Reshaping a nanobody interface with a PqqD family protein

The target is a PqqD family protein from Bacillales, and the sequence used here may be a single domain of it. The binding site spans a helical face, where hydrophobic side chains lie among acidic ones, and the neighbouring strands, which offer backbone for hydrogen bonding. The binder is a nanobody of 126 residues. Every structure and binding effect described here is a computational prediction, with no experimental measurement behind it.

Target sequence: MKINPYVRTVDEDGEKVLFDTKRGLFYGIDEIGADIWMGIESGLDMDAIFTLMQHKYAGVSRQQLYIDIETFIAELKRSKLIKKR

Starting nanobody: EVQLVESGGGLVQPGGSLRLSCAASGFDDIEGYPIHWVRRAPGKGEELVARIRAGYGVTYYADSVKGRFTISADISKNTAYLQMNSLRVEDTAVYYCARPARPSFTWPGGNDFAHWGQGTLVTVSS

In silico complex, binder last:
Amino acid sequence: MKINPYVRTVDEDGEKVLFDTKRGLFYGIDEIGADIWMGIESGLDMDAIFTLMQHKYAGVSRQQLYIDIETFIAELKRSKLIKKR
Amino acid sequence: EVQLVESGGGLVQPGGSLRLSCAASGFDDIEGYPIHWVRRAPGKGEELVARIRAGYGVTYYADSVKGRFTISADISKNTAYLQMNSLRVEDTAVYYCARPARPSFTWPGGNDFAHWGQGTLVTVSS
Repeated sequence: MKINPYVRTVDEDGEKVLFDTKRGLFYGIDEIGADIWMGIESGLDMDAIFTLMQHKYAGVSRQQLYIDIETFIAELKRSKLIKKR
Repeated sequence: EVQLVESGGGLVQPGGSLRLSCAASGFDDIEGYPIHWVRRAPGKGEELVARIRAGYGVTYYADSVKGRFTISADISKNTAYLQMNSLRVEDTAVYYCARPARPSFTWPGGNDFAHWGQGTLVTVSS
């Protein structure tokens, strides 16, 4: 998974604002979404992101965590913030 | 279809405490969703009071309530809570719980909440 080169990020108190400079659109993401985004920025695949987040967020079931990560990545692809492939 | 039901409002003196509950009914699971408490005071607009993402434990509080209010969630009871301590007259409002239609880590704009409770009145008065 790769972030599109026209996307810029700004940190805001543990949250992030993603700016699509090609389309002029802003997306706010919370602390949890920021963790996923940082994993993608670091070149991690979904399984690596899941493993790291499972350790950090032990109060959520594994099934729900996997669904949430998968759903968020699908949203990022649909919004053209990350490349589909 | 998800339904949210608030309870726990009432009349309390300044400095008092109340605990609000937001119970989800049906087969809907609150796990993974951002559950919000929003209040509407007489003659004022909506204010986001607190947010929790159930299971994850990540919270947000408005500056006006930090240190006095605590949001929590019990997934096994499918319920979110707002513990309100050191209540002030300005906390008088109808309190609503709300969530989006889908679990998302983006915060929606002010009109993105798909599910709202009926509201519960909190009155802080001598």

Numbering is sequential along each chain and follows no antibody scheme. In the starting model, the nanobody's CDR1 sits by target V60 and Q64, CDR2 reaches from target E15 across I32 to D68, and CDR3 runs from target F72 to the strand at G28. Each mutant is made from the running best and compared with it, beginning with this design.

The first mutant changes R to S at position 53 in CDR2, where the arginine forms a salt bridge with target D30 and rests against target I32. Predicted binding is far weaker. The mutant cannot be placed reliably on the target, plausibly because serine has neither the charge nor the reach to engage this acidic surface.

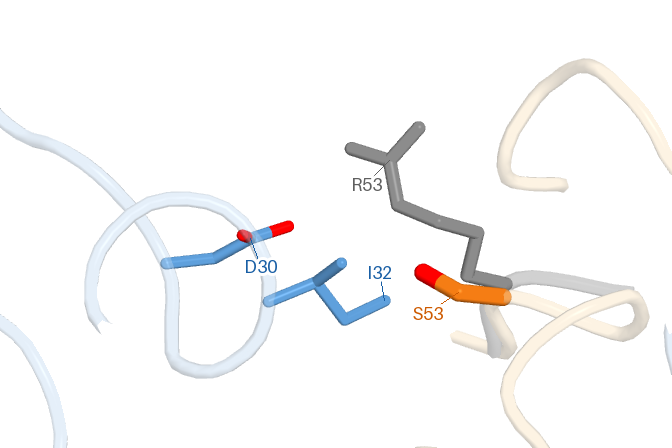
R to S at position 53, overlaid on the earlier pose, with the old side chain gray, the new one orange and target D30 and I32 blue. Throughout, dashed lines are the polar contacts of just the one model drawn; the text follows the consensus of the predictions, so the two can differ.

In CDR1, E to V at position 31 replaces a glutamate that lies against target V60 and Q64 and hydrogen bonds to target S61. The mutant ranks about level with the running best and is not kept. Valine only grazes Q64, nanobody G55 loses its backbone hydrogen bond to V60, and nanobody R102 approaches the like charge of target R78. The glutamate's contacts therefore seem dispensable.

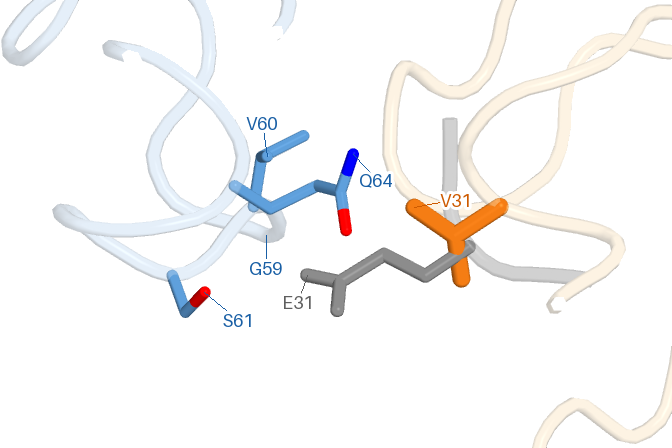
E to V at position 31, beside target V60, S61 and Q64.

Changing R to M at position 53 puts a long, uncharged side chain where arginine meets target D30 and I32. This mutant ranks far lower, and no dependable complex emerges. Methionine could in principle supply the hydrophobic contact, so length alone appears insufficient without arginine's charged end.

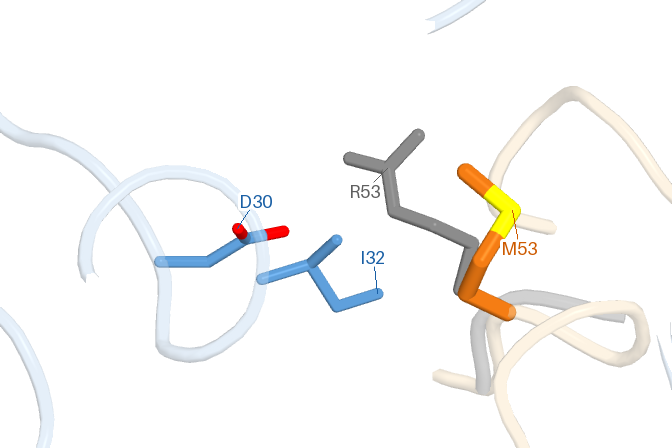
R to M at position 53, overlaid on the earlier pose near target D30 and I32.

In CDR3, W to Y at position 107 alters a residue that covers target E15, G28, I29 and D30 and pairs its backbone with G28. Predicted binding is essentially unchanged, and tryptophan stays. Tyrosine contacts only G28 but preserves the backbone hydrogen bond, which may matter more than ring size. Elsewhere, nanobody R53 switches its salt bridge from target D30 to D68, and hydrogen bonds from nanobody E31 to target S61 and from nanobody G55 to target V60 drop out.

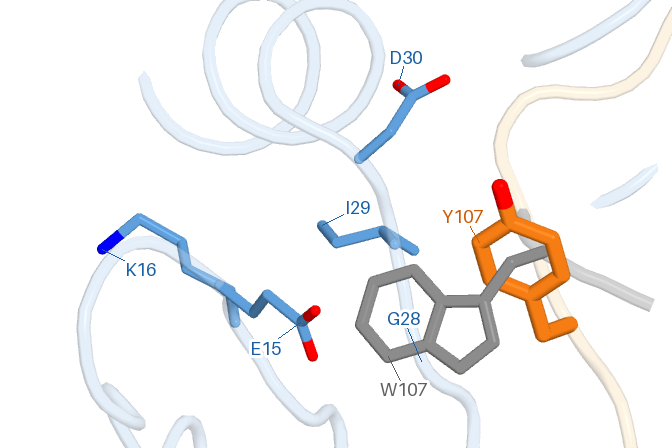
W to Y at position 107, with target E15, G28, I29 and D30.

The next mutant combines R to K at position 53, Y to L at position 56 and P to I at position 103. Nanobody R53 pairs with target D30, while Y56, also in CDR2, nestles among target I32, Y57, V60 and L65 and hydrogen bonds to D68. The CDR3 proline only brushes target D68 and T71. The combination underperforms in silico, and its placement is uncertain. Keeping a positive charge at position 53 is not enough in this company, though no single mutation can be blamed.

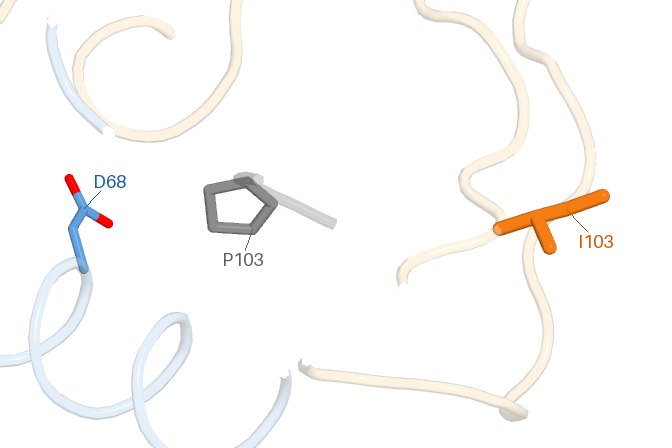
P to I at position 103, overlaid on the earlier pose near target D68.

With S to V at position 104, the residue replaced is a CDR3 serine that hydrogen bonds to target E75. The ranking hardly moves, so serine is retained. Valine leans on target T71, while nanobody F105 loses contact with target I36 and D68, and nanobody W107 with target E15. The new packing may roughly offset these losses.

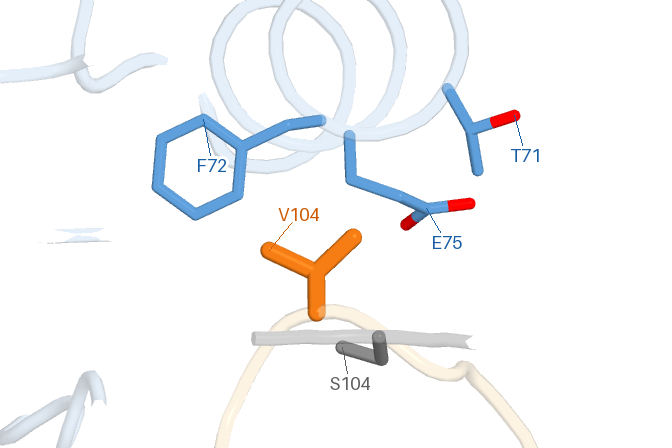
S to V at position 104, with target T71, F72 and E75.

Mutating Y to M at position 56 exchanges the ring that sits among target I32, Y57, V60 and L65, and the hydroxyl that reaches D68, for a flexible chain. The result is much weaker predicted binding, with no well-defined complex. Hydrophobic character alone does not seem to satisfy this pocket.

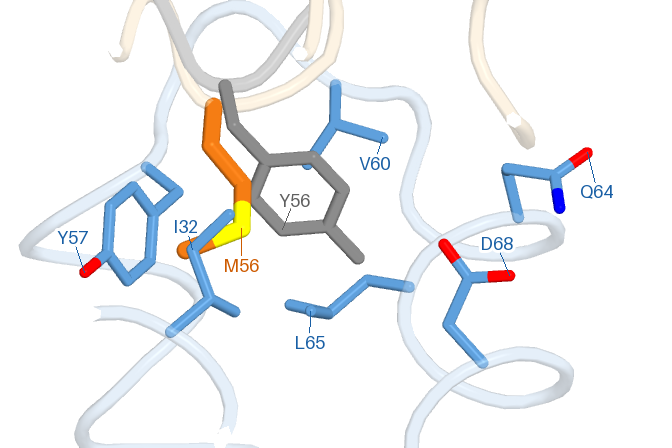
Y to M at position 56, overlaid on the earlier pose among target I32, Y57, V60, L65 and D68.

Another mutant pairs R to S at position 53 with T to A at position 106. The arginine contacts target D30 and I32, and the CDR3 threonine lightly touches target G28, I29 and F72. The pair ranks lower, and its binding geometry is unresolved. Losing arginine is the likely cause, given the earlier serine mutant. The drop is smaller this time, but no contacts are available to explain why.

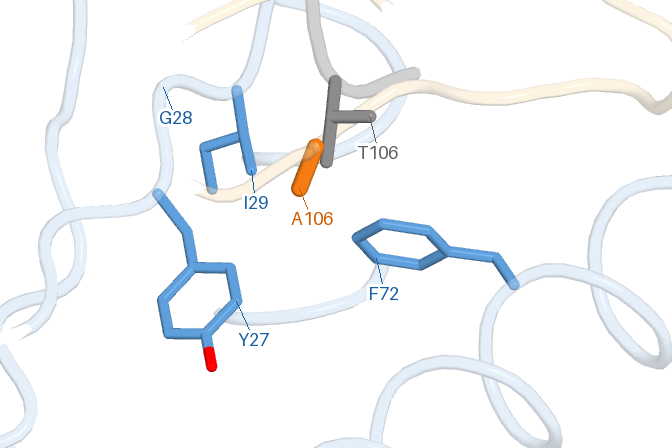
T to A at position 106, with target Y27, G28, I29 and F72.

The mutation Y to F at position 56 retains the ring that lies against target I32, Y57, V60 and L65, removing only the hydroxyl that bonds to D68. It underperforms by a wide margin in silico. The model finds no convincing orientation, which suggests that the hydrogen bond to D68 is central to what tyrosine provides.

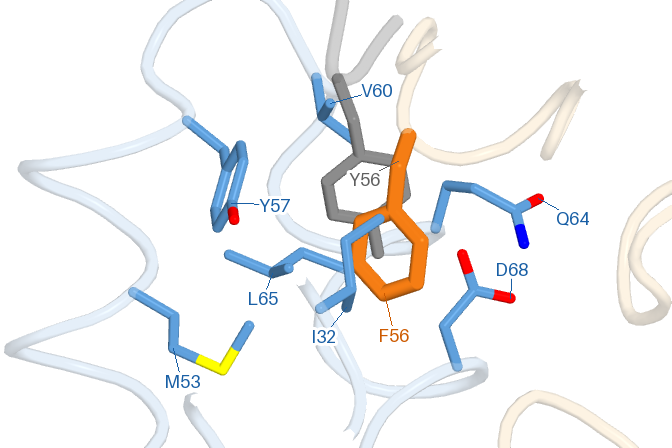
Y to F at position 56, among target I32, Y57, V60, L65 and D68.

Next, R to M at position 53 is joined by W to Y at position 107, replacing the arginine at target D30 and I32 and the tryptophan over target E15 and G28 to D30. Predicted binding is far weaker, and the complex is poorly defined. The single mutants point to position 53, since methionine alone is very costly and tyrosine alone is about neutral.

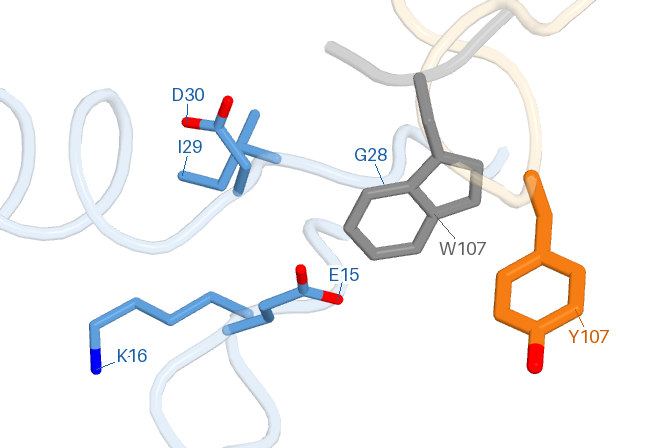
W to Y at position 107, overlaid on the earlier pose by target E15, G28, I29 and D30.

A further mutant carries G to Y at position 32, R to F at position 53 and W to R at position 107. The CDR1 glycine skims target Q64 and D68, the arginine pairs with target D30, and the tryptophan lies along target G28 to D30. Together they rank far lower, with no trustworthy placement. Removing R53 could account for this, so little can be concluded about the other mutations.

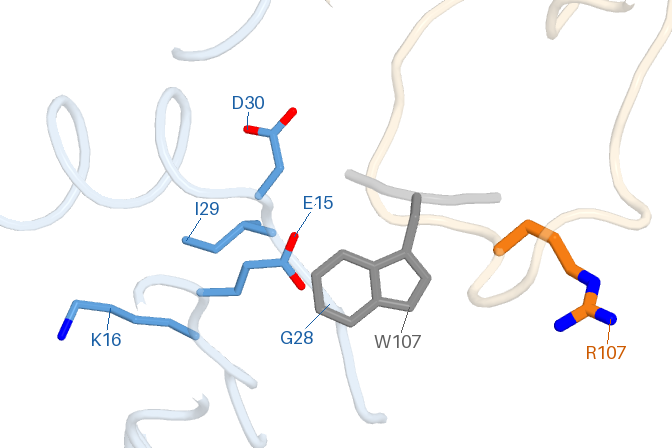
W to R at position 107, overlaid on the earlier pose by target E15, G28, I29 and D30.

On its own, G to F at position 32 adds an aromatic ring where glycine scarcely reaches target Q64 and D68. Predicted binding is stronger, and this mutant becomes the running best. Phenylalanine settles against target V60 and Q64, while nanobody E31 gives up its contacts with V60 and S61. Farther away, nanobody R102 gains a salt bridge with target E75, and nanobody W107 gains hydrogen bonds to target E15 and the I29 backbone. The ring probably helps by covering surface that glycine cannot, though the distant adjustments may contribute.

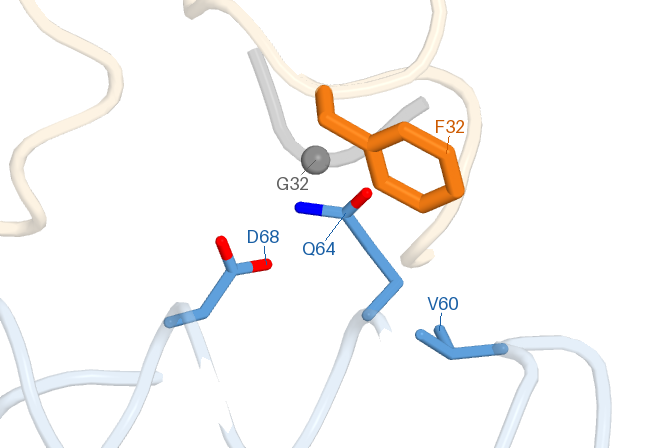
G to F at position 32, with target V60, Q64 and D68.

On that background come T to V at position 106 and W to S at position 107. The threonine makes only glancing contact with target G28, I29, F72 and E75. The tryptophan spreads over target E15 and G28 to D30, hydrogen bonding to E15, G28 and I29. The mutant outperforms the running best in silico, and both mutations are carried forward. Valine fits against target Y27, I29, F72 and E75, while serine keeps just the backbone bond to G28. Nanobody P108 now meets target Y27, and nanobody G109 pairs its backbone with target F26. Replacing threonine's hydroxyl with a methyl plausibly suits this largely hydrophobic patch, and serine may let the loop settle along the strand, but their effects are not separated.

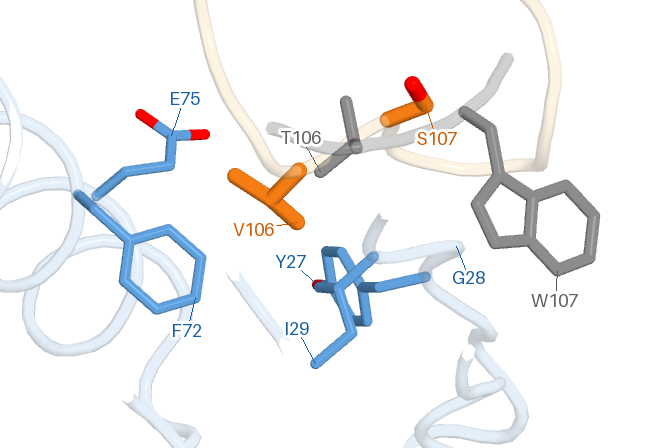
T to V at position 106 and W to S at position 107, with the old binder overlaid on the new pose by target Y27, G28, I29, F72 and E75.

The following mutant has Y to I at position 56 and G to W at position 109. The tyrosine occupies its hydrophobic pocket and bonds to target D68, and the CDR3 glycine pairs with the backbone of target F26. It ranks much lower and has no reliable binding mode. This fits the other losses of Y56 and leaves the effect of tryptophan at position 109 unknown.

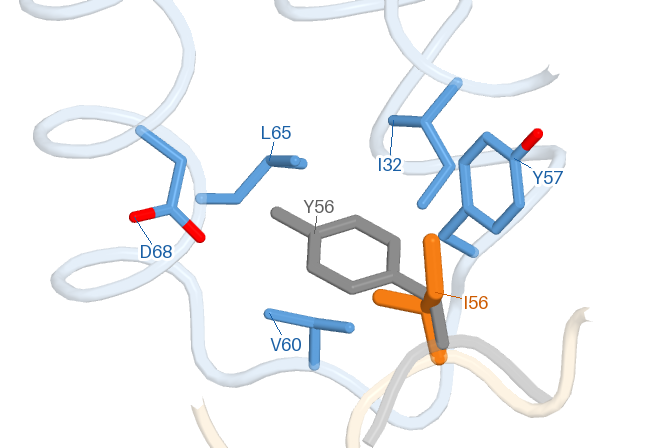
Y to I at position 56, overlaid on the earlier pose among target I32, Y57, V60, L65 and D68.

Then V to T at position 58 is combined with P to Y at position 108 and G to V at position 109. The CDR2 valine contacts target E31 and I32, the proline rests on target Y27, and the glycine bonds to target F26. Predicted binding becomes far weaker. Threonine retains only I32, neither new CDR3 residue holds a consistent contact, and nanobody V106 loses target Y27 and I29. The loop appears to peel off the strand, perhaps because branched valine or bulky tyrosine disturbs its shape, although position 58 may share responsibility.

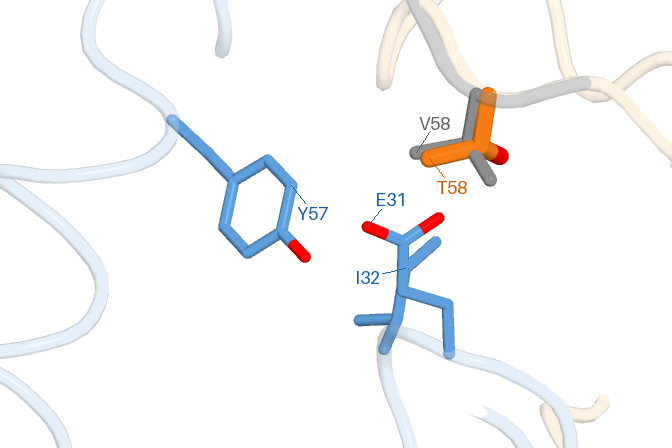
V to T at position 58, with target E31, I32 and Y57.

Another combination is Y to W at position 56, V to G at position 58 and F to L at position 105. The tyrosine and valine both contact target I32, with the tyrosine also bonding to D68. The CDR3 phenylalanine lies among target D30, I32, G33, I36, D68 and F72 and pairs its backbone with D30. In silico the mutant underperforms heavily, and its position on the target is unclear. Disrupted packing around I32 is a plausible cause, but losing Y56 could suffice.

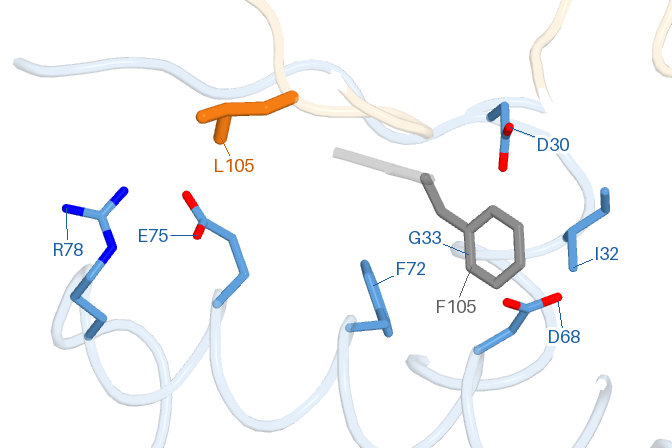
F to L at position 105, overlaid on the earlier pose by target D30, I32, G33, D68 and F72.

Within CDR3, a mutant makes S to W at position 107, P to L at position 108 and G to M at position 109. The serine and glycine form backbone hydrogen bonds with target G28 and F26 respectively, and the proline touches target Y27. This mutant ranks higher and becomes the running best. The backbone bonds persist, the restored tryptophan covers target G28, I29 and D30, leucine reaches target L25 and Y27, and methionine lies across target V17, F26, Y27 and G28. The likely gain is hydrophobic packing added around an intact strand pairing, with credit belonging to the set. Position 109 evidently need not be glycine.

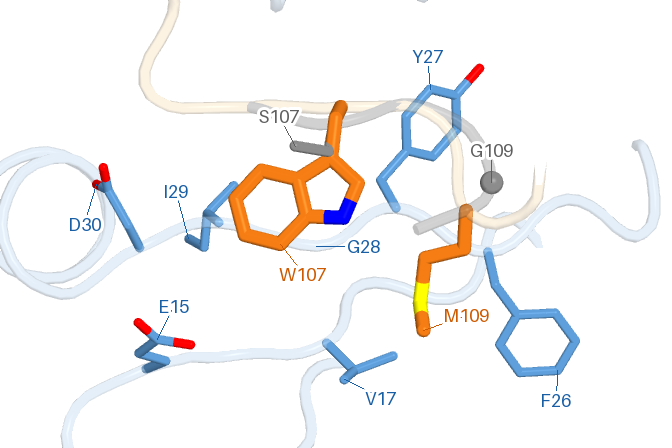
S to W at position 107 and G to M at position 109, with target V17 and F26 through D30.

This design is the best overall and ranks far higher than the start. Its net mutations are G to F at position 32, T to V at position 106, P to L at position 108 and G to M at position 109.

Final nanobody: EVQLVESGGGLVQPGGSLRLSCAASGFDDIEFYPIHWVRRAPGKGEELVARIRAGYGVTYYADSVKGRFTISADISKNTAYLQMNSLRVEDTAVYYCARPARPSFVWLMGNDFAHWGQGTLVTVSS

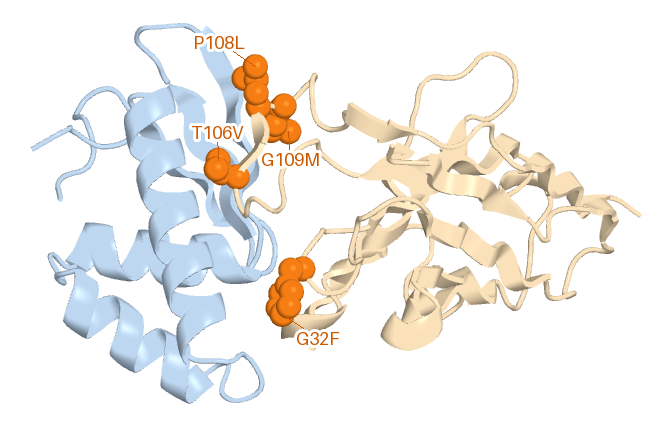
The final complex, with the target pale blue, the nanobody pale orange and side chains that differ from the start shown as orange spheres.

On the helical face, the predictions favor a binder that combines packing with polar partners for the acidic residues. The clearest requirements are nanobody R53, with its charged tip at target D30, and nanobody Y56, with its ring in the hydrophobic pocket and its hydroxyl at target D68. Phenylalanine at position 32 adds useful contact near target Q64. Nanobody F105 and V58 pack around target I32 and are sensible to keep, though neither is mutated alone. The final model also has salt bridges from nanobody R51, K66 and R102 to target E15, D13 and E75 respectively, whose value is untested.

Along the strand, the predictions favor backbone pairing from nanobody positions 107 and 109 to target G28 and F26, surrounded by hydrophobic side chains: valine at 106, leucine at 108 and methionine at 109. Positions 31, 104 and 107 tolerate some variation. The changes to avoid are removing the charge at position 53, replacing Y56 even with phenylalanine, and combinations that pull CDR3 away from the target strand.